Nanobody substitutions against pregnancy-specific beta-1-glycoprotein 5

The target is the Ig-like V-type domain of human pregnancy-specific beta-1-glycoprotein 5, a protein secreted by the placenta.

Target sequence: QVTIEALPPKVSEGKDVLLLVHNLPQNLAGYIWYKGQLMDLYHYITSYVVDGQINIYGPAYTGRETVYSNASLLIQNVTREDAGSYTLHIIKRGDRTRGVTGYFTFNLYL

Starting nanobody: QVQLVESGGGLVQVGGSLRLSCVVSGSYSGLSFLGWYRQAPGKRREMVADIDFNGNANYAGSVKGRFTISRDNAKKTSYLQMNNVKPEDTGVYYCRLIASGDYWGQGTQVTVSS

In silico complex, binder last:
């Protein structure tokens, strides 16, 4: 089961936060990060396709996000608009279902 | 119930051209990654071309300069334009979508004859 935690657990505006992913399944085709709880085109931040190591950047990408090989997401210089819910969708090779989804929410500390 | 349906395969003469289409139906989420793969008899399935949501394309070295991948996001369709085909282009061509899941079509046969 995939879990996500913020490092640091309490993040202030202007600082960096890592959304650290635990228990990433094996045999992945790719993964997709969304801003919010809806997995639609409008809320895409970034996707990673394992074959060819291809990063795909969506409409919600701000240029401040970095995704790592373990699917963890670094957000630099956090703004008020970055706070809220995040969704990580993991796609297994050949899996025609909706794969595995992780959810996380962080708030800014003033 | 995402479905990928390839069309446009068939017999083509060496040096000729052929255009493959892949129509995606059903509901999926996420930024889509579309690809074309092929499998010749007795060989492993290999990547031919892929294209991301933003239109950035990649090609296998063996087809670069001869094949062009494109997509029409409004029609949920991927195209593979095959120009100056060679006998080694013979095989079953499969469409792939990586989105909410990892989806494959059933394939369309391309046969290059002299």
């Amino acid at each position: 089961q995939v879990t996500i935690e913020a490092l640091p657990p309490k993040v202030s505006e202007g600082k960096d936060v890592l959304l650290l992913v635990h228990n990433l399944p094996q045999n992945l085709a790719g993964y997709i990060w969304y801003k919010g709880q809806l997995m639609d085109l409008y809320h895409y931040i970034t996707s990673y396709v394992v074959d060819g190591q291809i990063n795909i950047y969506g409409p919600a990408y701000t240029g401040r996000e970095t995704v790592y090989s373990n699917a963890s997401l670094l957000i630099q210089n956090v703004t008020r608009e970055d706070a809220g819910s995040y969704t990580l969708h993991i796609i297994k090779r050949g899996d025609r279902t909706r794969g595995v989804t992780g959810y996380f929410t962080f708030n800014l500390y003033l | 119930q995402v479905q990928l349906v390839e069309s446009g395969g068939g017999l083509v003469q060496v040096g000729g051209s052929l255009r493959l289409s892949c129509v995606v139906s059903g509901s999926y989420s996420g930024l889509s990654f579309l690809g074309w793969y092929r499998q010749a008899p007795g060989k492993r399935r290999e990547m031919v071309a892929d294209i991301d949501f933003n239109g950035n394309a990649n090609y296998a070295g063996s087809v670069k300069g001869r094949f062009t991948i494109s997509r029409d996001n409004a029609k949920k369709t991927s195209y593979l334009q095959m120009n100056n085909v060679k006998p080694e282009d013979t095989g079953v061509y499969y469409c792939r979508l990586i989105a909410s899941g990892d989806y494959w079509g059933q394939g369309t046969q391309v046969t290059v004859s002299s």

The target site is a face of strands bearing I32, Y34, V49, I54, I56 and H89, bordered by L41, Y44, D51 and a highly charged loop from R93 to R98. Both chains are numbered sequentially, without an antibody numbering scheme. All structures and binding outcomes here are computed predictions, with no measurements behind them. Each round modifies the incumbent, the best design so far, and is compared with it.

Round 1. D52W/R96Q alters binder D52 in CDR2, which rests on target I56, and binder R96 in CDR3, which forms a salt bridge with target D51 close to target R93. The complex is predicted to form far less readily, and the starting design stays. No reliable pose emerges, and either the added bulk or the lost charge could be responsible.

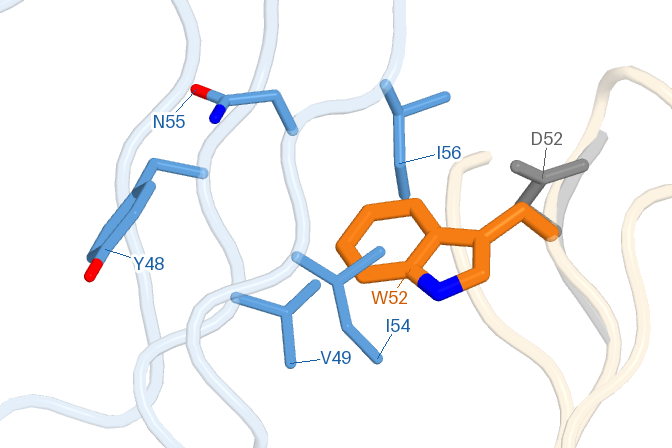
D52W overlaid on the earlier pose near target V49, I54 and I56, with the old side chain gray, the new one orange and target residues blue. Throughout, dashed lines are the polar contacts of just the one model drawn; the discussion ignores those that don't recur across predictions.

Round 2. R96Q alone neutralizes the binder's partner for target D51. The computed result is a large loss in affinity, and the substitution is dropped. Placement is again uncertain, suggesting that the salt bridge outweighs any repulsion from target R93. This substitution could also account for round 1 without D52W.

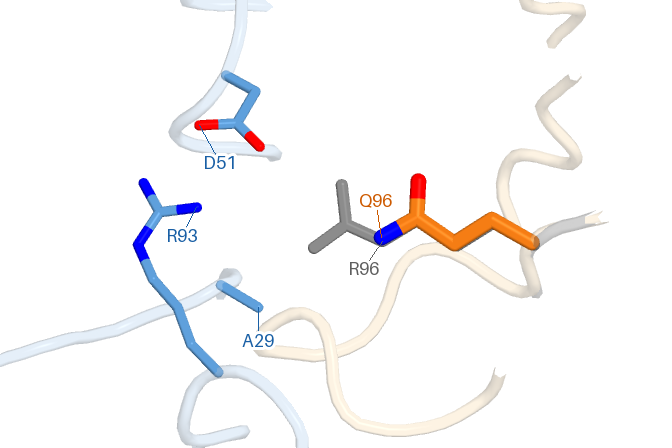
R96Q overlaid on the earlier pose near target A29, D51 and R93.

Round 3. L31I/D102H changes binder L31 in CDR1, which lies against target Y44, and binder D102 in CDR3, which touches target A29, R93 and G94 and hydrogen-bonds to the backbone of G94 and D95. The pair sharply reduces predicted affinity and is discarded. With no dependable pose, the two effects cannot be separated.

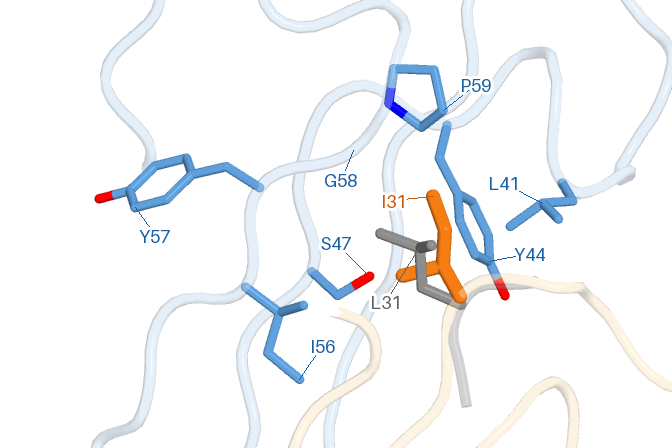
L31I overlaid on the earlier pose near target L41, Y44 and I56.

Round 4. N58R lengthens a binder CDR2 residue that only grazes target I54. The modelled complex forms more readily, and this variant becomes the incumbent. R58 now lies against I54, so the gain plausibly comes from arginine's long aliphatic stem covering a hydrophobic side chain.

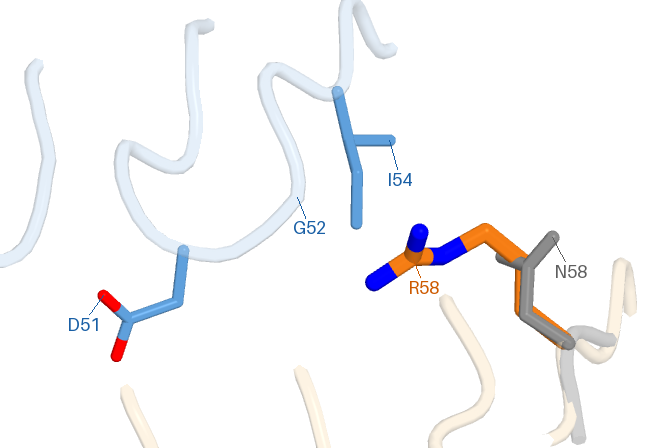
N58R beside target D51, G52 and I54.

Round 5. F33E puts a carboxylate in place of the binder's CDR1 ring that covers target V49 and I54. The prediction is a large loss in affinity, so F33 stays. No convincing pose is found, probably because a charge is costly to bury against these aliphatic residues.

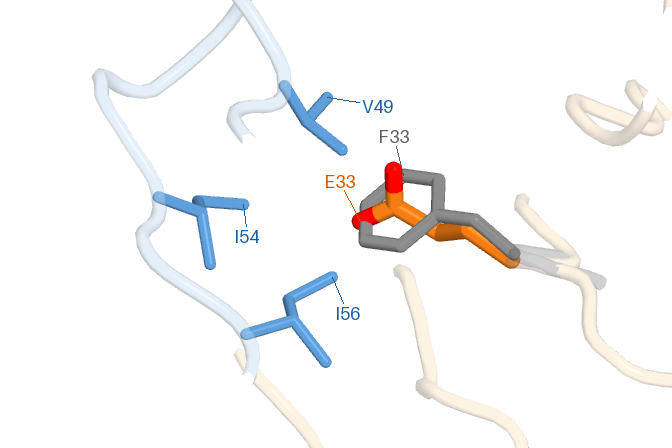
F33E overlaid on the earlier pose near target V49, I54 and I56.

Round 6. D52G removes the binder side chain resting on target I56. The substitution reduces predicted affinity and is not kept. Glycine scarcely reaches I56, which suggests that even a polar side chain supplies useful packing here, although added loop flexibility may also matter.

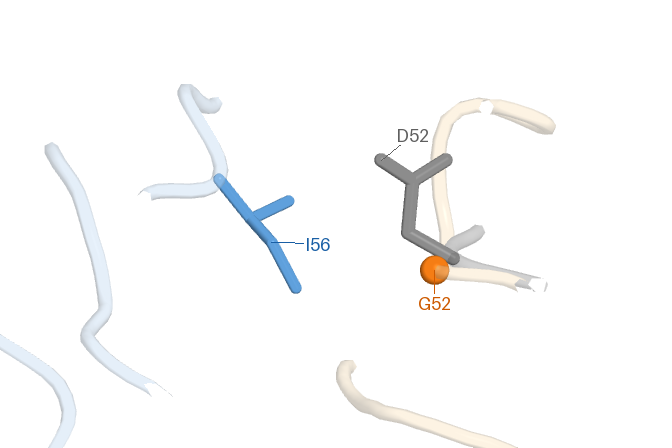
D52G beside target I56.

Round 7. G30L/S100A alters binder G30, which brushes target Y34, and binder S100, whose backbone hydrogen-bonds to target H89. The complex is expected to form far less readily, and the incumbent stands. The variant has no well-defined pose. Since alanine could make the same backbone bond, the contacts offer no clear explanation.

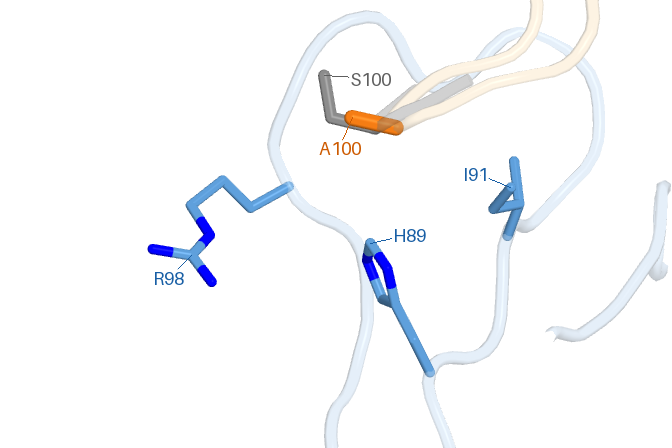
S100A beside target H89, I91 and R98.

Round 8. S29K/D102G replaces binder S29, hydrogen-bonded to target R98 in the incumbent, and strips the side chain from binder D102 at the charged loop. The calculation points to a large loss in affinity, and both are dropped. No firm pose results. Lysine may repel R98, while glycine gives up the aspartate's contacts.

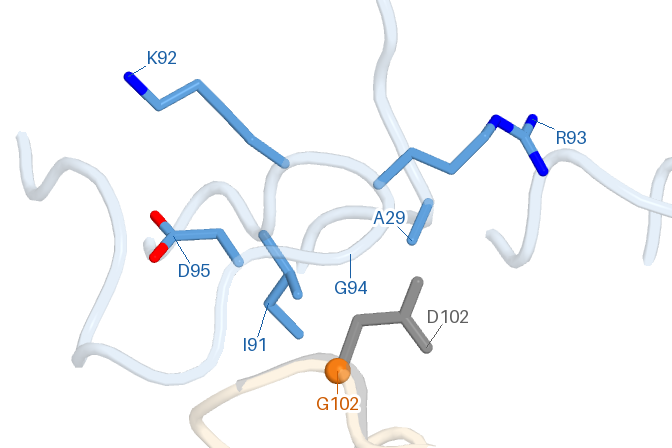
D102G overlaid on the earlier pose near target A29, R93, G94 and D95.

Round 9. D102I alone makes the binder residue beside target A29, R93 and G94 branched and nonpolar. The substitution greatly reduces predicted affinity and is rejected. The binder cannot be placed reliably, and the likely cause is that isoleucine's side chain cannot hydrogen-bond to the G94 backbone.

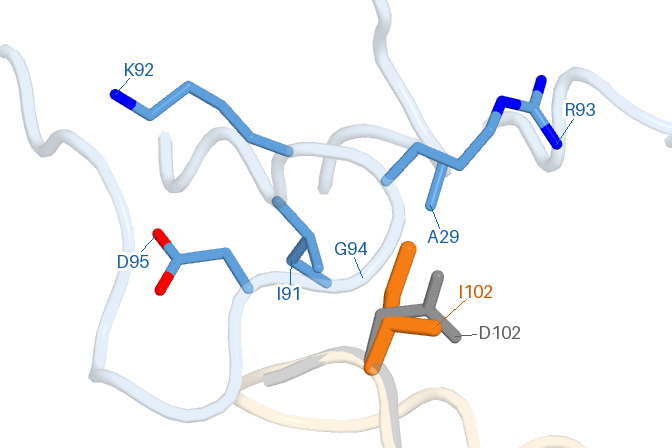
D102I overlaid on the earlier pose near target A29, R93, G94 and D95.

Round 10. S29E/D102E places glutamate at the binder positions that hydrogen-bond to target R98 and G94. The modelled complex forms far less readily, leaving the incumbent unchanged. The pose is uncertain although position 102 keeps its charge. Side-chain length may therefore matter there, but S29E could equally be responsible.

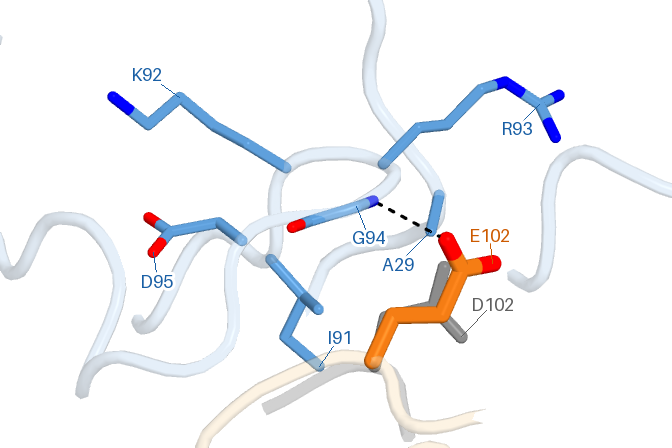
D102E beside target A29, R93, G94 and D95.

Round 11. F33L/G101Q shrinks the binder ring on target V49 and I54 and enlarges binder G101, which lightly touches target I91, D95 and T97. The predicted outcome is a loss in affinity, and neither is retained. L33 keeps only V49, while Q101 meets target R96. Binder D102 shifts its backbone bond from target D95 to R96, binder R58 and W104 gain hydrogen bonds, and binder S29 and N54 lose theirs. The rearrangement apparently fails to repay what is lost.

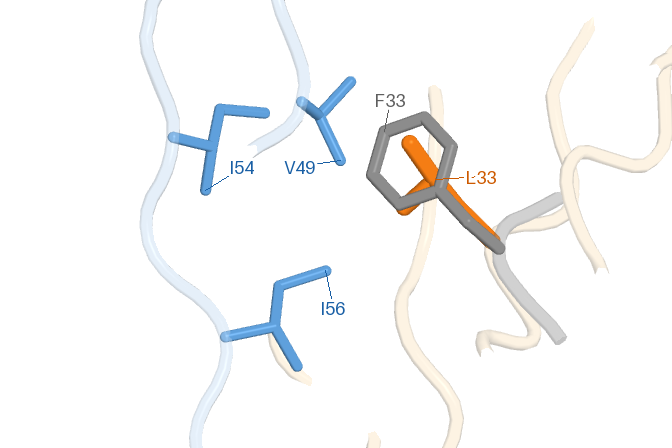
F33L beside target V49, I54 and I56.

Round 12. N54S shortens the binder CDR2 residue that hydrogen-bonds to the backbone of target Y57. The substitution lowers predicted affinity, so N54 remains. Serine makes only marginal contact with Y57 and is probably too short for the bond. Binder Y103 also loses a hydrogen bond to the backbone of target R96.

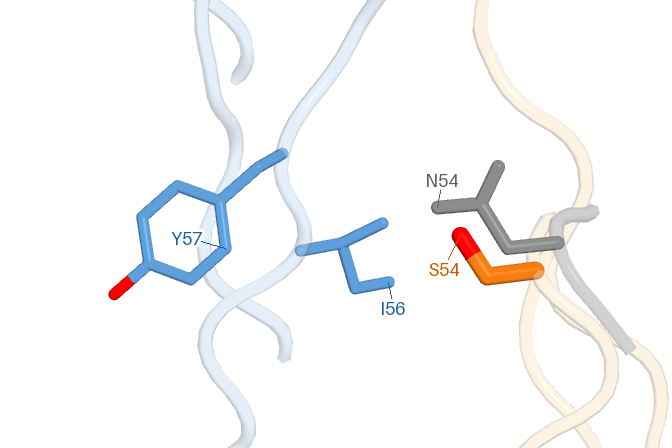
N54S beside target I56 and Y57.

Round 13. R96E/D102Q reverses the binder charge facing target D51 and puts an amide at the position bonded to target G94. The complex is predicted to form far less readily, and the pair is discarded. No trustworthy pose is obtained. Repulsion between binder E96 and D51 is plausible, though either substitution might suffice.

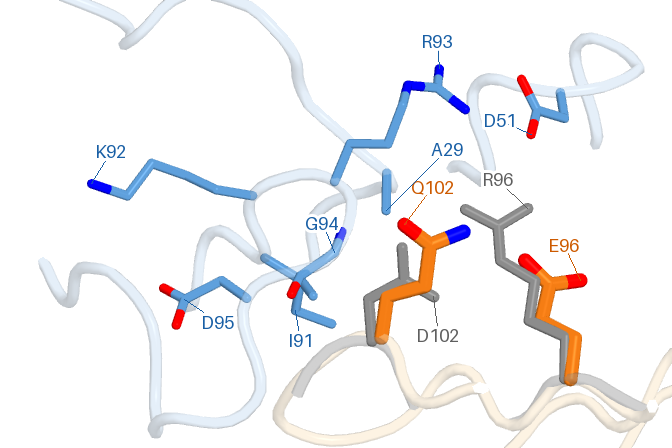
R96E/D102Q overlaid on the earlier pose near target D51, R93, G94 and D95.

Round 14. G30Y/L31S enlarges binder G30, which skims target Y34, and shrinks binder L31, which in the incumbent rests on target I32. The computed result is a gain in affinity, and the pair joins R58 in the incumbent. Y30 lies against target D40, S31 has no consistent contact, and binder S29 loses its bond to target R98. The ring may add more than the leucine supplied, or serine may make room for it.

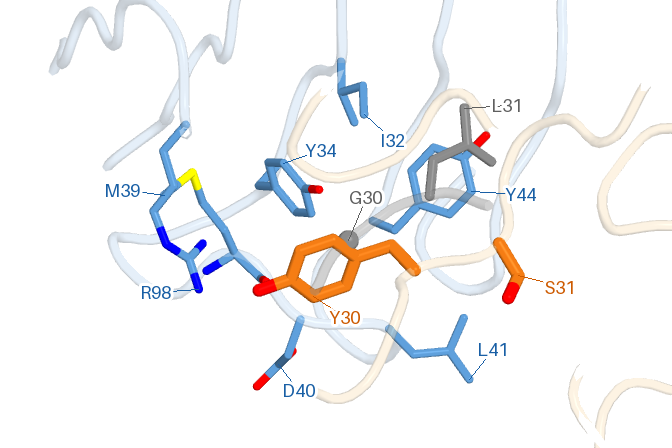
G30Y/L31S beside target I32, Y34, D40 and Y44.

Round 15. Y30G/F33L removes two binder rings, one on target D40 and the other now on target V49, I54 and I56. The pair greatly reduces predicted affinity and is dropped. G30 only brushes target Y34 and M39, and L33 misses I54. Binder S31 and F53 gain contact with target Y44, apparently too little to replace the aromatic packing.

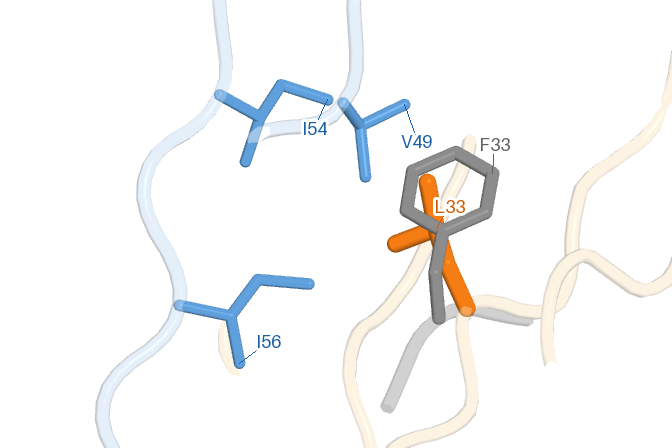
F33L beside target V49, I54 and I56.

Round 16. F33L/R58N changes two binder residues that both lie against target I54. The modelled complex forms far less readily, and the incumbent holds. L33 retains target V49 and I56, but I54 is left with only a glancing touch from N58. Together with round 4, this suggests that covering I54 matters.

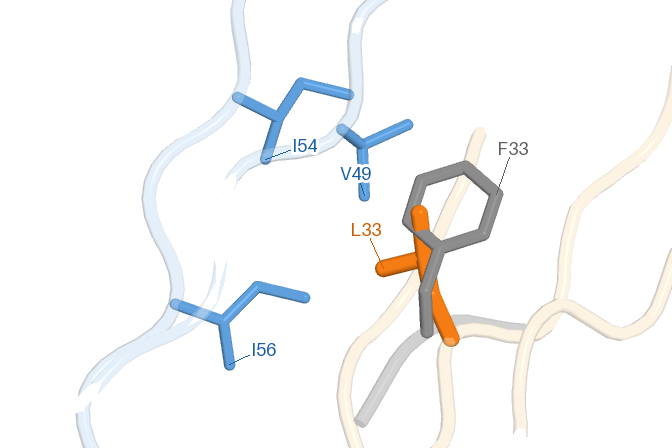
F33L beside target V49, I54 and I56.

Round 17. S32H/L34M alters binder S32, which touches target Y44, and binder L34, which has no persistent target contact. The prediction is a gain in affinity, and both are carried forward. H32 contacts target I32 and Y44 and hydrogen-bonds to Y44. Binder F53 also reaches Y44, while binder F33 loses target I56. Histidine's polar ring is the likelier contributor, although M34, still without steady contact, could act indirectly.

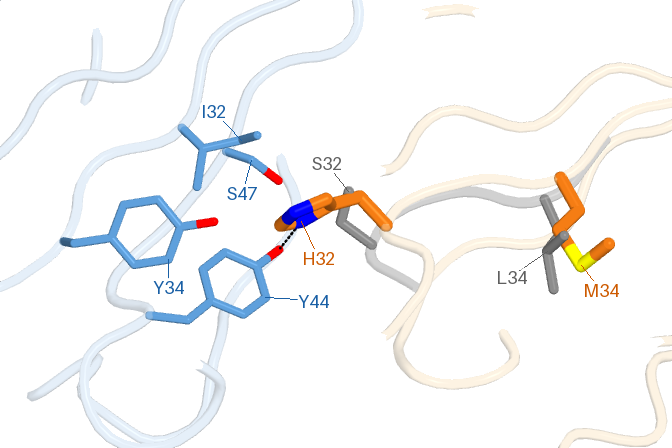
S32H/L34M beside target I32, Y34, Y44 and S47.

Round 18. R96N/S100W replaces the binder arginine paired with target D51 and the binder serine whose backbone bonds to target H89. The pair sharply reduces predicted affinity and is not adopted. W100 keeps the backbone bond and meets target R98, but N96 makes no lasting contact. As in round 2, the missing salt bridge is the probable cause.

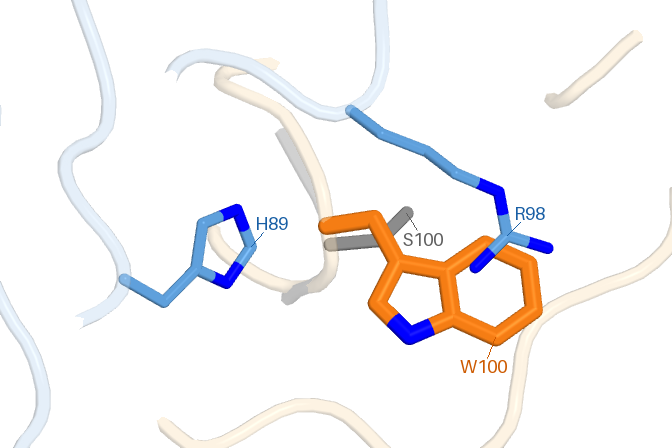
S100W beside target H89 and R98.

The best design overall is that of round 17, which carries G30Y/L31S/S32H/L34M/N58R and is predicted to bind far better than the start. Its interface is modelled with confidence, and binder Y30 now hydrogen-bonds to target Y34 while touching D40, L41 and Y44.

Final nanobody: QVQLVESGGGLVQVGGSLRLSCVVSGSYSYSHFMGWYRQAPGKRREMVADIDFNGNARYAGSVKGRFTISRDNAKKTSYLQMNNVKPEDTGVYYCRLIASGDYWGQGTQVTVSS

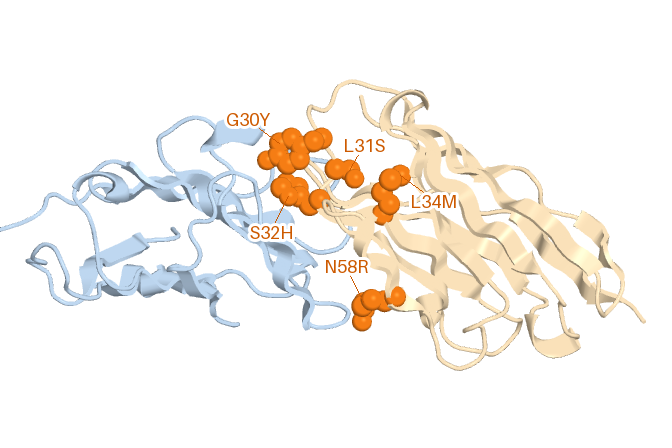
The final complex, with the target pale blue, the binder pale orange and side chains that differ from the start as orange spheres.

Against this target, the predictions favor polar anchors around a well-covered hydrophobic patch. The anchors are binder R96, pairing with target D51, and binder D102 and N54, bonding to the backbone of target G94 and Y57. The patch of target V49, I54 and I56 is best served by phenylalanine at binder position 33, arginine's long side chain at 58 and a retained aspartate at 52. Toward target Y34, D40 and Y44, the models favor hydrogen-bonding rings, Y30 and H32, although these were introduced together with S31 and M34, respectively. They disfavor losing the positive charge at binder position 96, placing a carboxylate at 33 and shortening 52 or 54. Every variant with leucine at 33 or a replacement for D102 is also predicted to bind less well, though most carried a second substitution.